# Fitting a minibinder to the strands of an Acereae S-protein homolog

A surface built mostly from β-strands poses a mixed chemical problem. Exposed backbone needs hydrogen-bond partners, nonpolar side chains favor shelter from water, and nearby charges are costly to bury unpaired. A 63-residue minibinder faced such a site on an S-protein homolog from Acereae.

Target sequence: MDLGLTFKSFLVILVMTSICKATMGFHFSGKTTIVIENSFHSNANYLYLHCSSKDNNIGEHWLAAGQTIMWSFRENAFSTTLYHCYAQWGNKIKRFNAYEFHGTTKSCCPDQGRVTWYLGDSGLRAVQTVPKNNSPAIELINLNWDDHRLSTTLRPKHKSHNKNVDELPQAPV

Starting binder sequence: SEIARLRAQIEELFEQLQEAYDRRARENKRNGINEPVVVSFTPAQQARLQELKRRLAEAEAAA

Backbone model:
Amino acid sequence: MDLGLTFKSFLVILVMTSICKATMGFHFSGKTTIVIENSFHSNANYLYLHCSSKDNNIGEHWLAAGQTIMWSFRENAFSTTLYHCYAQWGNKIKRFNAYEFHGTTKSCCPDQGRVTWYLGDSGLRAVQTVPKNNSPAIELINLNWDDHRLSTTLRPKHKSHNKNVDELPQAPV
Amino acid sequence: SEIARLRAQIEELFEQLQEAYDRRARENKRNGINEPVVVSFTPAQQARLQELKRRLAEAEAAA
Repeated sequence: MDLGLTFKSFLVILVMTSICKATMGFHFSGKTTIVIENSFHSNANYLYLHCSSKDNNIGEHWLAAGQTIMWSFRENAFSTTLYHCYAQWGNKIKRFNAYEFHGTTKSCCPDQGRVTWYLGDSGLRAVQTVPKNNSPAIELINLNWDDHRLSTTLRPKHKSHNKNVDELPQAPV
Repeated sequence: SEIARLRAQIEELFEQLQEAYDRRARENKRNGINEPVVVSFTPAQQARLQELKRRLAEAEAAA
């Protein structure tokens, strides 16, 4: 094996990554960032959210109007990350993929991209915000809410009260 | 130019949020805490973000 070639390739990679970090002025960690905002204009309800991937359970969150949650993750070498979310605001419910490798919400550049979801009166809207100056947000997808009453015409009733995923979670006290 | 300035100020807020995430993640790793890290804007940051978004929308409509 040509040790000199391997060493030169390693040095080029180190220099290129360092230059990219300096010239772009953002966190160069290979991270993808998900932001979810409650964009409802009313505080009649909290926005309930529960997101998870195979490896990372984001947990349950209750957001007031205008509030956000954010987390980051690294795409692995096989790029199989998927975050599935359940959202509910009153009778409005939606199960959606906040991020998936081959979907429309995938960040095109993991070290550059932030996917922001606006969940509000008109639906669930995802945009990619690239941290480069003057770049407009890129629209990725728009989803419509489902109605809890219409989407659950067969209401499952179980003895276990903690197993009903369609039941509205209680707001924090 | 105003659109660009407003977008840069919004990016600064998201950079601050990312820094808060990174700090918490490092602290958890150092302390052996295996809980997921999720962060939110402070009330002051949230208020500033909403004002910047309002101003940006106005500037974009005027262009």

All structures and binding effects here were computed, not measured in a laboratory.

In the starting model, the binder's first helix lay across the target's Val35, Met70 and Arg114. A binder loop ran along the strand bearing the target's Thr68 to Ser72, and the second helix reached the target's Glu37 and Gly66. Each variant was compared with the parent sequence, meaning the best design up to that point.

## 1. N34K and P36Q

With the loop changes N34K and P36Q, predicted binding was improved. The binder's Pro36 had rested against the target's Asn57, whereas the longer, more flexible Gln36 reached Asn56 and Ile58. Position 34 made no persistent contact as either asparagine or lysine, and the binder's Glu11 lost touch with the target's Pro131. Glutamine's reach offered a plausible explanation, but neither change was tested alone. Both were carried forward.

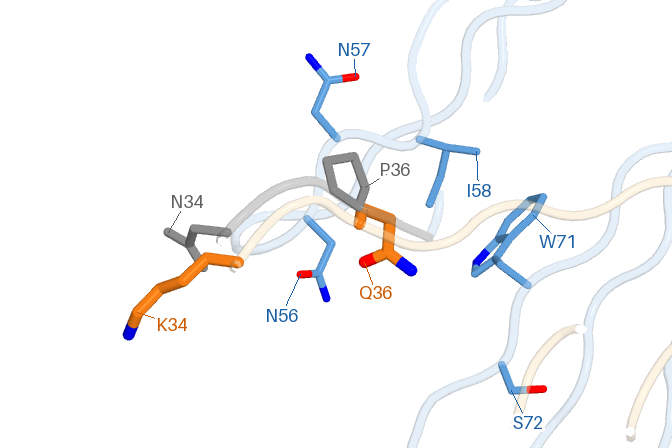
P36Q and N34K with the target's Asn56, Asn57 and Ile58; old side chains are gray, new ones orange and target residues blue. These views use one predicted model apiece and draw its polar contacts as dashes; the text follows the consensus of the predictions, so the two can differ.

## 2. E11D and Q36M

The variant combining E11D and Q36M came out behind in the prediction. In the first helix, the binder's Asp11 kept the salt bridge that glutamate had made with the target's Arg114. Met36 retained the target's Asn56 and Ile58 and added Trp71. These contacts did not explain the decline, although the shorter acid may have paired less comfortably. Neither change was kept.

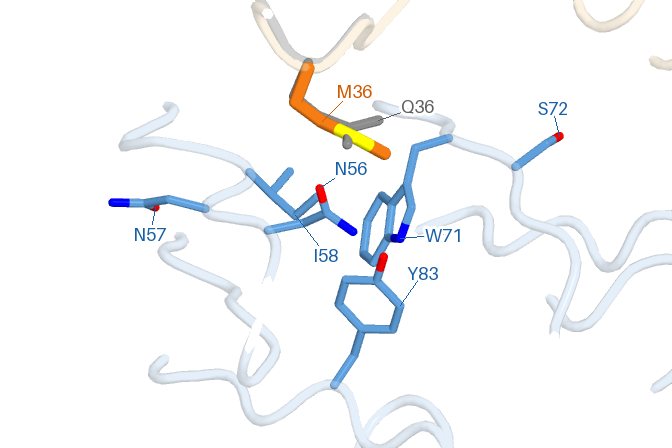
Q36M beside the target's Asn56, Ile58 and Trp71.

## 3. F14D

F14D, in the first helix, was predicted to be very harmful. The binder's Phe14 had covered the target's Val35 and Arg114. Asp14 formed a salt bridge with that arginine, but the Val35 contact and the bridge from the binder's Glu11 both disappeared. The likely lesson was that exchanging one ion pair for another could not repay the loss of a broad nonpolar ring.

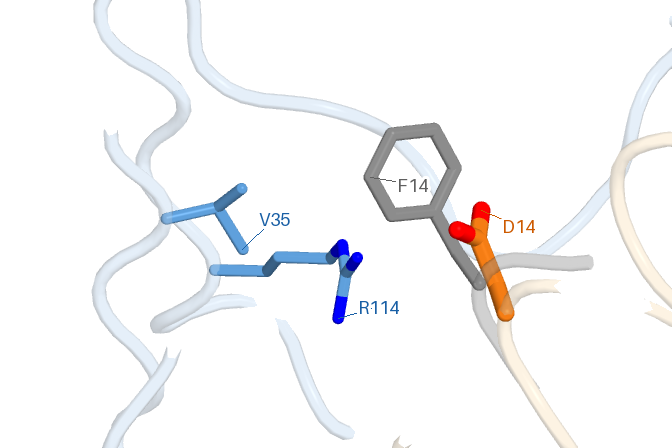
F14D with the target's Val35 and Arg114.

## 4. Q50N

Predicted binding was reduced by Q50N, in the second helix. The binder's Gln50 had only grazed the target's Glu37 and Gly66, and asparagine, one carbon shorter, made no lasting contact. The binder's Tyr21 also lost the target's Met70, and its Gln46 lost the target's Gln67. Shortening this peripheral residue may have altered how the whole binder sat, so glutamine stayed.

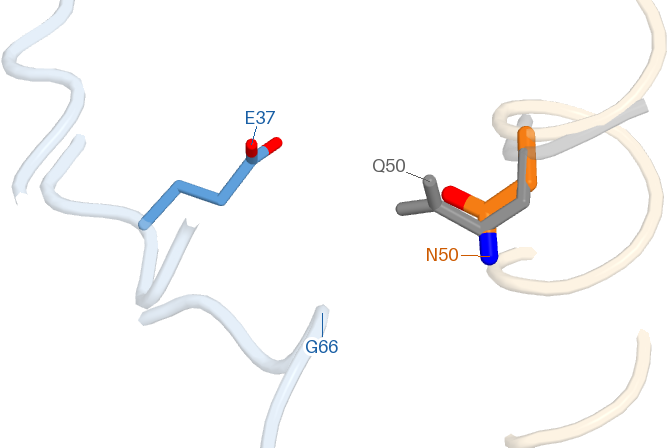
Q50N near the target's Glu37 and Gly66.

## 5. V38M

The loop variant V38M was predicted to bind much worse. The binder's Val38 had nestled among the target's Ile58, His61 and Ile69, while Met38 reached only the latter two. Both side chains are nonpolar, which suggested that valine's compact, branched shape mattered more than greasiness alone.

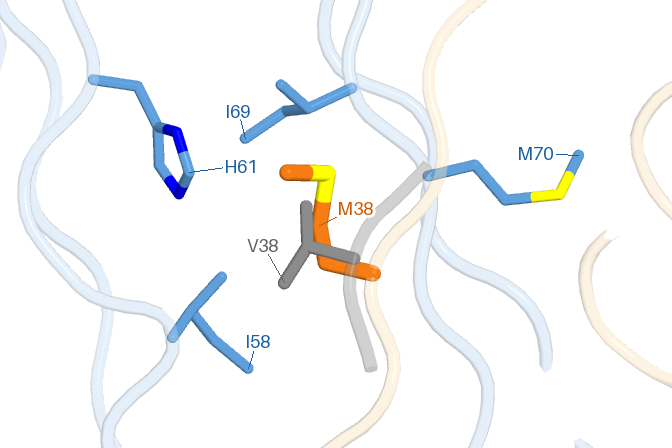
V38M among the target's Ile58, His61 and Ile69.

## 6. Y21L

Y21L, in the first helix, came out ahead in the prediction. The binder's Tyr21 had lain against the target's Met70, Trp71 and Ser72, hydrogen-bonding to the Ser72 backbone. Leucine touched the same residues but could not make that bond. Instead, the binder's Gln36 bonded to the Ser72 backbone and gained contact with Trp71. The binder's Gln18 also settled against the target's Thr33, while its Phe41 left the target's Thr68.

The smaller side chain probably preserved the nonpolar cover while making room for its neighbors. Leu21 joined Lys34 and Gln36 in the parent sequence.

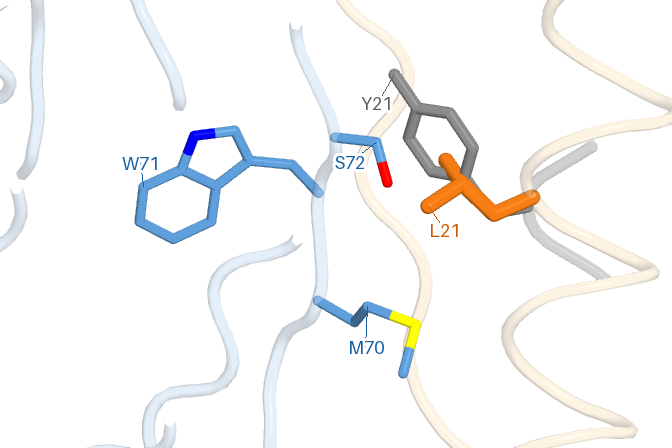
Y21L against the target's Met70, Trp71 and Ser72.

## 7. V38M with Leu21 in place

On the new parent sequence, V38M sharply reduced predicted binding. The binder's Val38 had touched the target's Ile58 and Ile69; methionine traded Ile58 for His61, and the binder's Gln36 lost the target's Trp71. A similar result in both backgrounds strengthened the case for a local mismatch in shape.

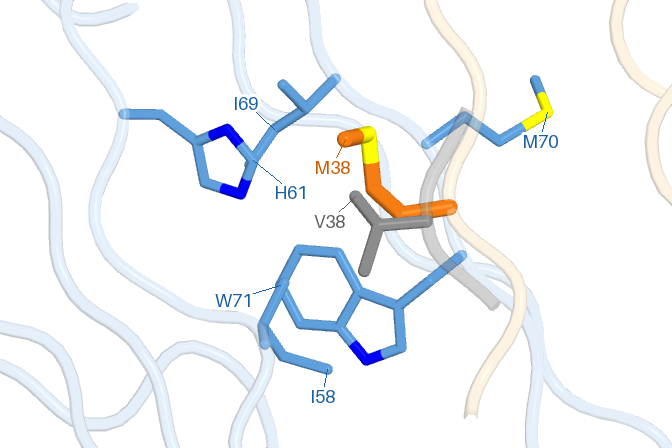
V38M with the target's Ile58, His61, Ile69 and Trp71.

## 8. Q36L

Q36L left predicted binding essentially unchanged. The binder's Leu36 still touched the target's Asn56 and Trp71, but gave up Ile58 and the hydrogen bond to the Ser72 backbone. That bond was apparently dispensable, perhaps because a polar group must shed water to form it, offsetting the gain. The parent sequence kept glutamine.

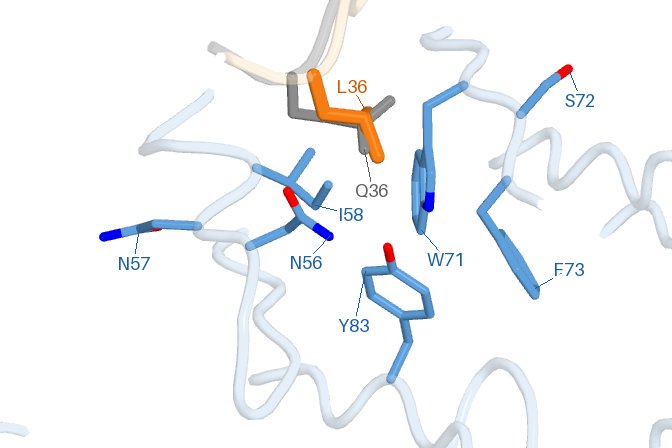
Q36L near the target's Asn56, Ile58, Trp71 and Ser72.

## 9. Q18I and V39I

Together, Q18I and V39I were predicted to be harmful. In the first helix, the binder's Gln18 had hydrogen-bonded to the target's Thr33 and Ser72 while touching Met70. Isoleucine, lacking a polar group, kept only Met70. In the loop, the binder's Ile39 preserved valine's backbone hydrogen bond and nonpolar contact with Met70. The lost amide was the likelier cause, though the pairing prevented a firm assignment. Both changes were dropped.

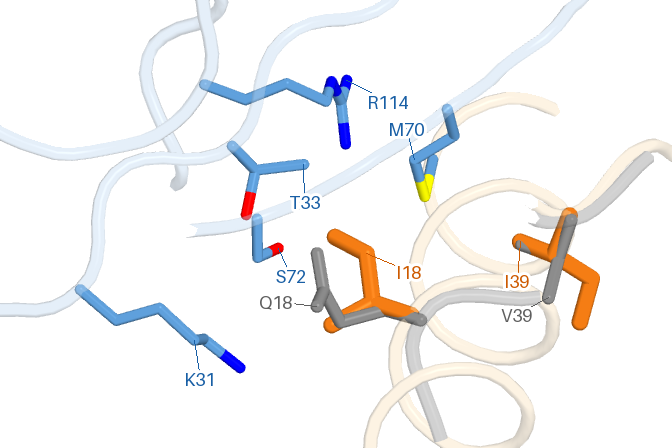
Q18I and V39I around the target's Thr33, Met70 and Ser72.

## 10. A8E and V38K

A variant carrying A8E and V38K fell far behind in the prediction. The binder's Ala8, in the first helix, had merely brushed the target's Asn134, and Glu8 had no regular partner. Lys38 touched the target's Ile58, His61 and Ile69, while the binder's Gln36 lost Trp71. A long, charged side chain probably suited the space between the isoleucines poorly, although A8E could also have contributed.

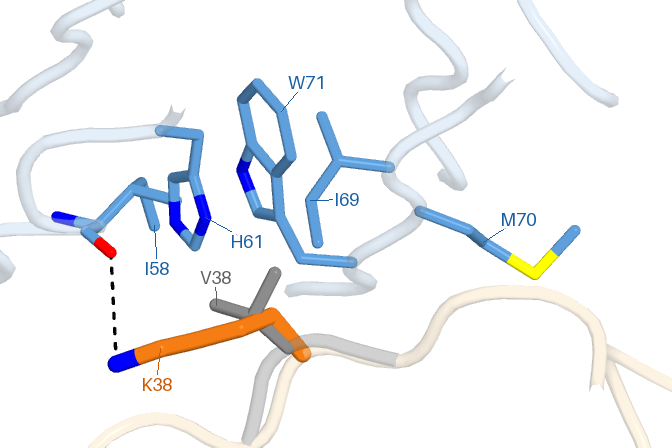
V38K among the target's Ile58, His61 and Ile69.

## 11. Q36M

Q36M alone was predicted to be harmless, with no clear benefit. The binder's Met36 maintained contact with the target's Asn56, Ile58 and Trp71 without bonding to Ser72, and the binder's Glu11 regained the target's Pro131. This tolerance cast suspicion on E11D in variant 2, though that variant had a different parent sequence. Gln36 was retained.

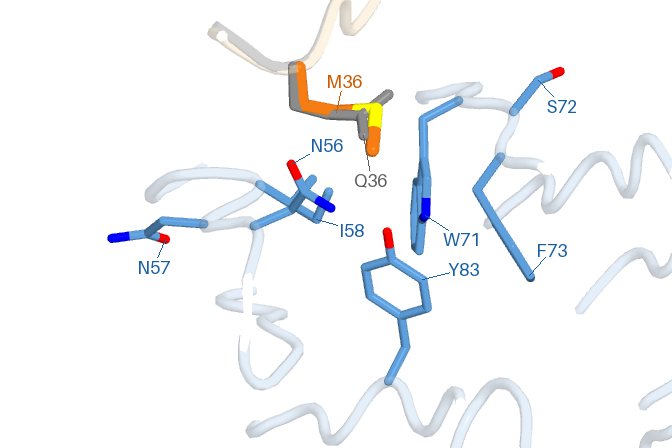
Q36M alongside the target's Asn56, Ile58, Trp71 and Ser72.

## 12. Q18A and V38P

Predicted binding was greatly reduced by Q18A with V38P. The binder's Ala18 made no side-chain hydrogen bonds and scarcely reached the target's Met70. Pro38 exchanged the target's Ile69 for His61, and the binder's Gln36 slipped off Asn56 and Ile58. Proline restricts the backbone and may have reshaped the loop, but its effect could not be separated from the loss of glutamine.

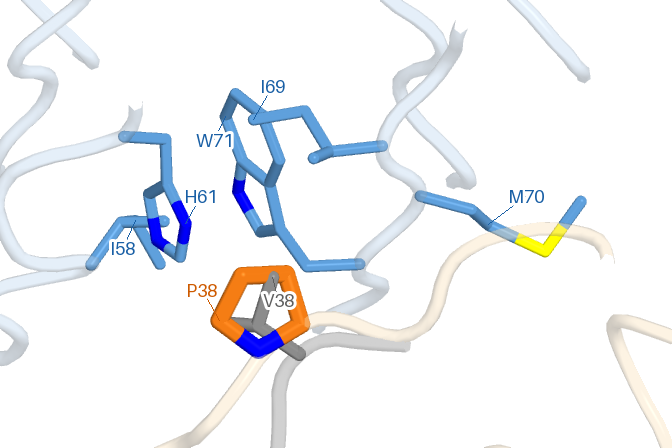
V38P with the target's Ile58, His61 and Ile69.

## 13. E11L and F14Y

The first-helix pair E11L and F14Y yielded a variant predicted to bind worse. The binder's Leu11 could not form a salt bridge and only skimmed the target's Arg114 and Pro131. Tyr14 touched the target's Val35, whereas phenylalanine in this parent sequence had leaned on Arg114.

The binder's Glu15 took over the salt bridge and its Phe41 regained the target's Thr68, but its Gln36 lost Trp71. The rearrangement apparently did not compensate, and either change could have been responsible.

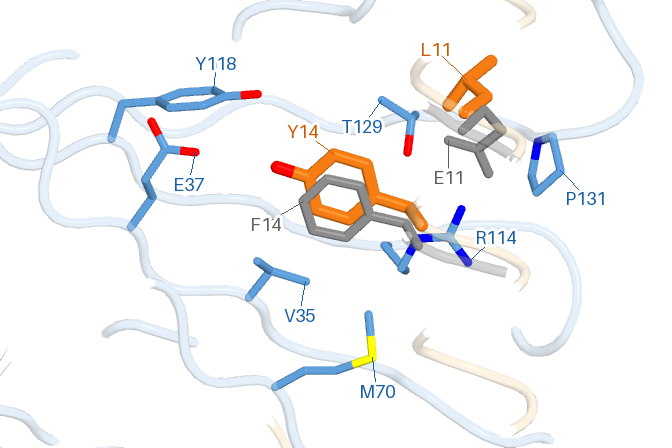
E11L and F14Y near the target's Val35, Arg114 and Pro131.

## 14. R7K and V39I

With R7K and V39I, predicted binding was about the same. Position 7, in the binder's first helix, had no sustained contact before or after, and Ile39 again preserved both interactions with the target's Met70. A backbone hydrogen bond can survive a similar side chain, and this result pointed toward Q18I as the liability in variant 9. The parent sequence stayed as it was.

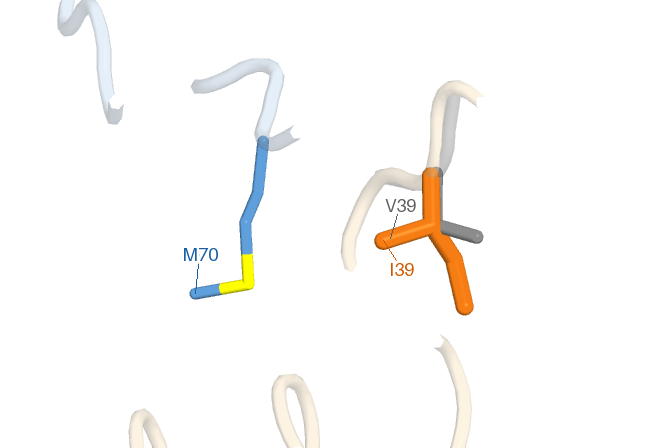
V39I beside the target's Met70.

## 15. A8L

A8L proved neutral in the prediction and was not adopted. The binder's Ala8 had made only glancing contact with the target's Asn134, and the larger leucine found no stable partner. Extra nonpolar surface presumably offered little where there was nothing to bury it against.

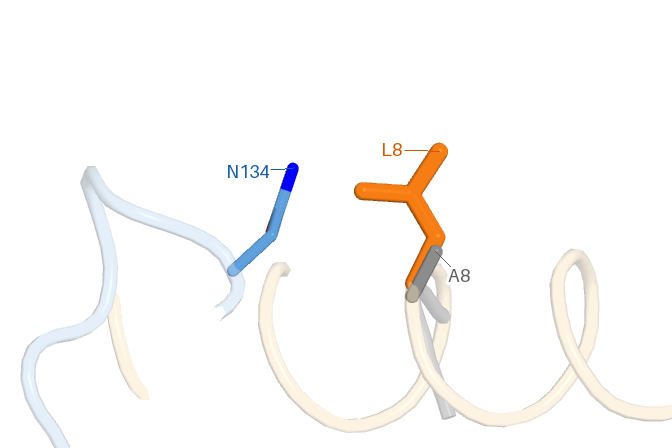
A8L near the target's Asn134.

## 16. V38L

V38L came out behind in the prediction. The binder's Leu38 kept the target's Ile58 and Ile69 and added Trp71. Elsewhere, the binder's Gln36 bonded to the target's Asn56, Phe41 touched Thr68, and Gln46 moved its hydrogen bond from the target's Gly66 backbone to that of Ala65. These contacts did not account for the decline. Valine branches closer to the backbone and favors extended conformations, which may have held the loop in a better shape.

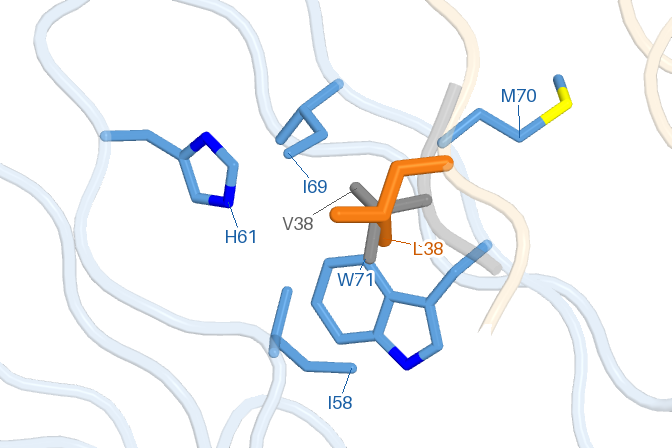
V38L among the target's Ile58, Ile69 and Trp71.

## The final design

The best design was variant 6, carrying Y21L, N34K and P36Q. It was predicted to bind far better than the starting design, and its interface was modelled with confidence.

Final binder sequence: SEIARLRAQIEELFEQLQEALDRRARENKRNGIKEQVVVSFTPAQQARLQELKRRLAEAEAAA

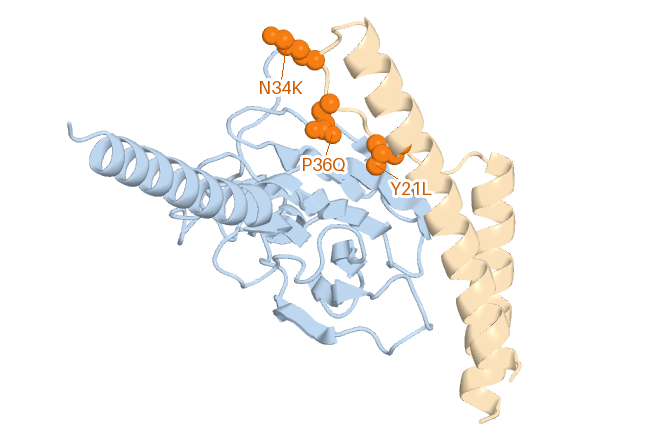
The final complex, with the target pale blue, the binder pale orange and the side chains changed from the start as orange spheres.

## What this target wants from a binder

The predictions favored nonpolar cover for the target's Met70, supplied by the binder's Leu17, Leu21 and Val39, with leucine preferred to tyrosine at position 21. Beside this cover, they appeared to favor the binder's Gln18, whose amide bonded to the target's Thr33 and Ser72.

In the binder's loop, Val39 and Ser40 bonded to the backbone of the target's Met70 and Thr68. Position 38 was the most clearly selective: every variant replacing valine was predicted to bind worse, though leucine cost less than methionine. Position 36 accepted glutamine, leucine or methionine.

At the target's Arg114, the predictions favored the binder's Glu11 alongside the nonpolar ring of Phe14. The binder's Asp22 and Lys53 paired with the target's Lys31 and Glu37, and its Gln46 bonded to the Gly66 backbone, but these positions were never varied.

The computed results argued against an acid at binder position 14, a shorter amide at 50, a longer side chain at 38 and, less certainly, a nonpolar residue at 18.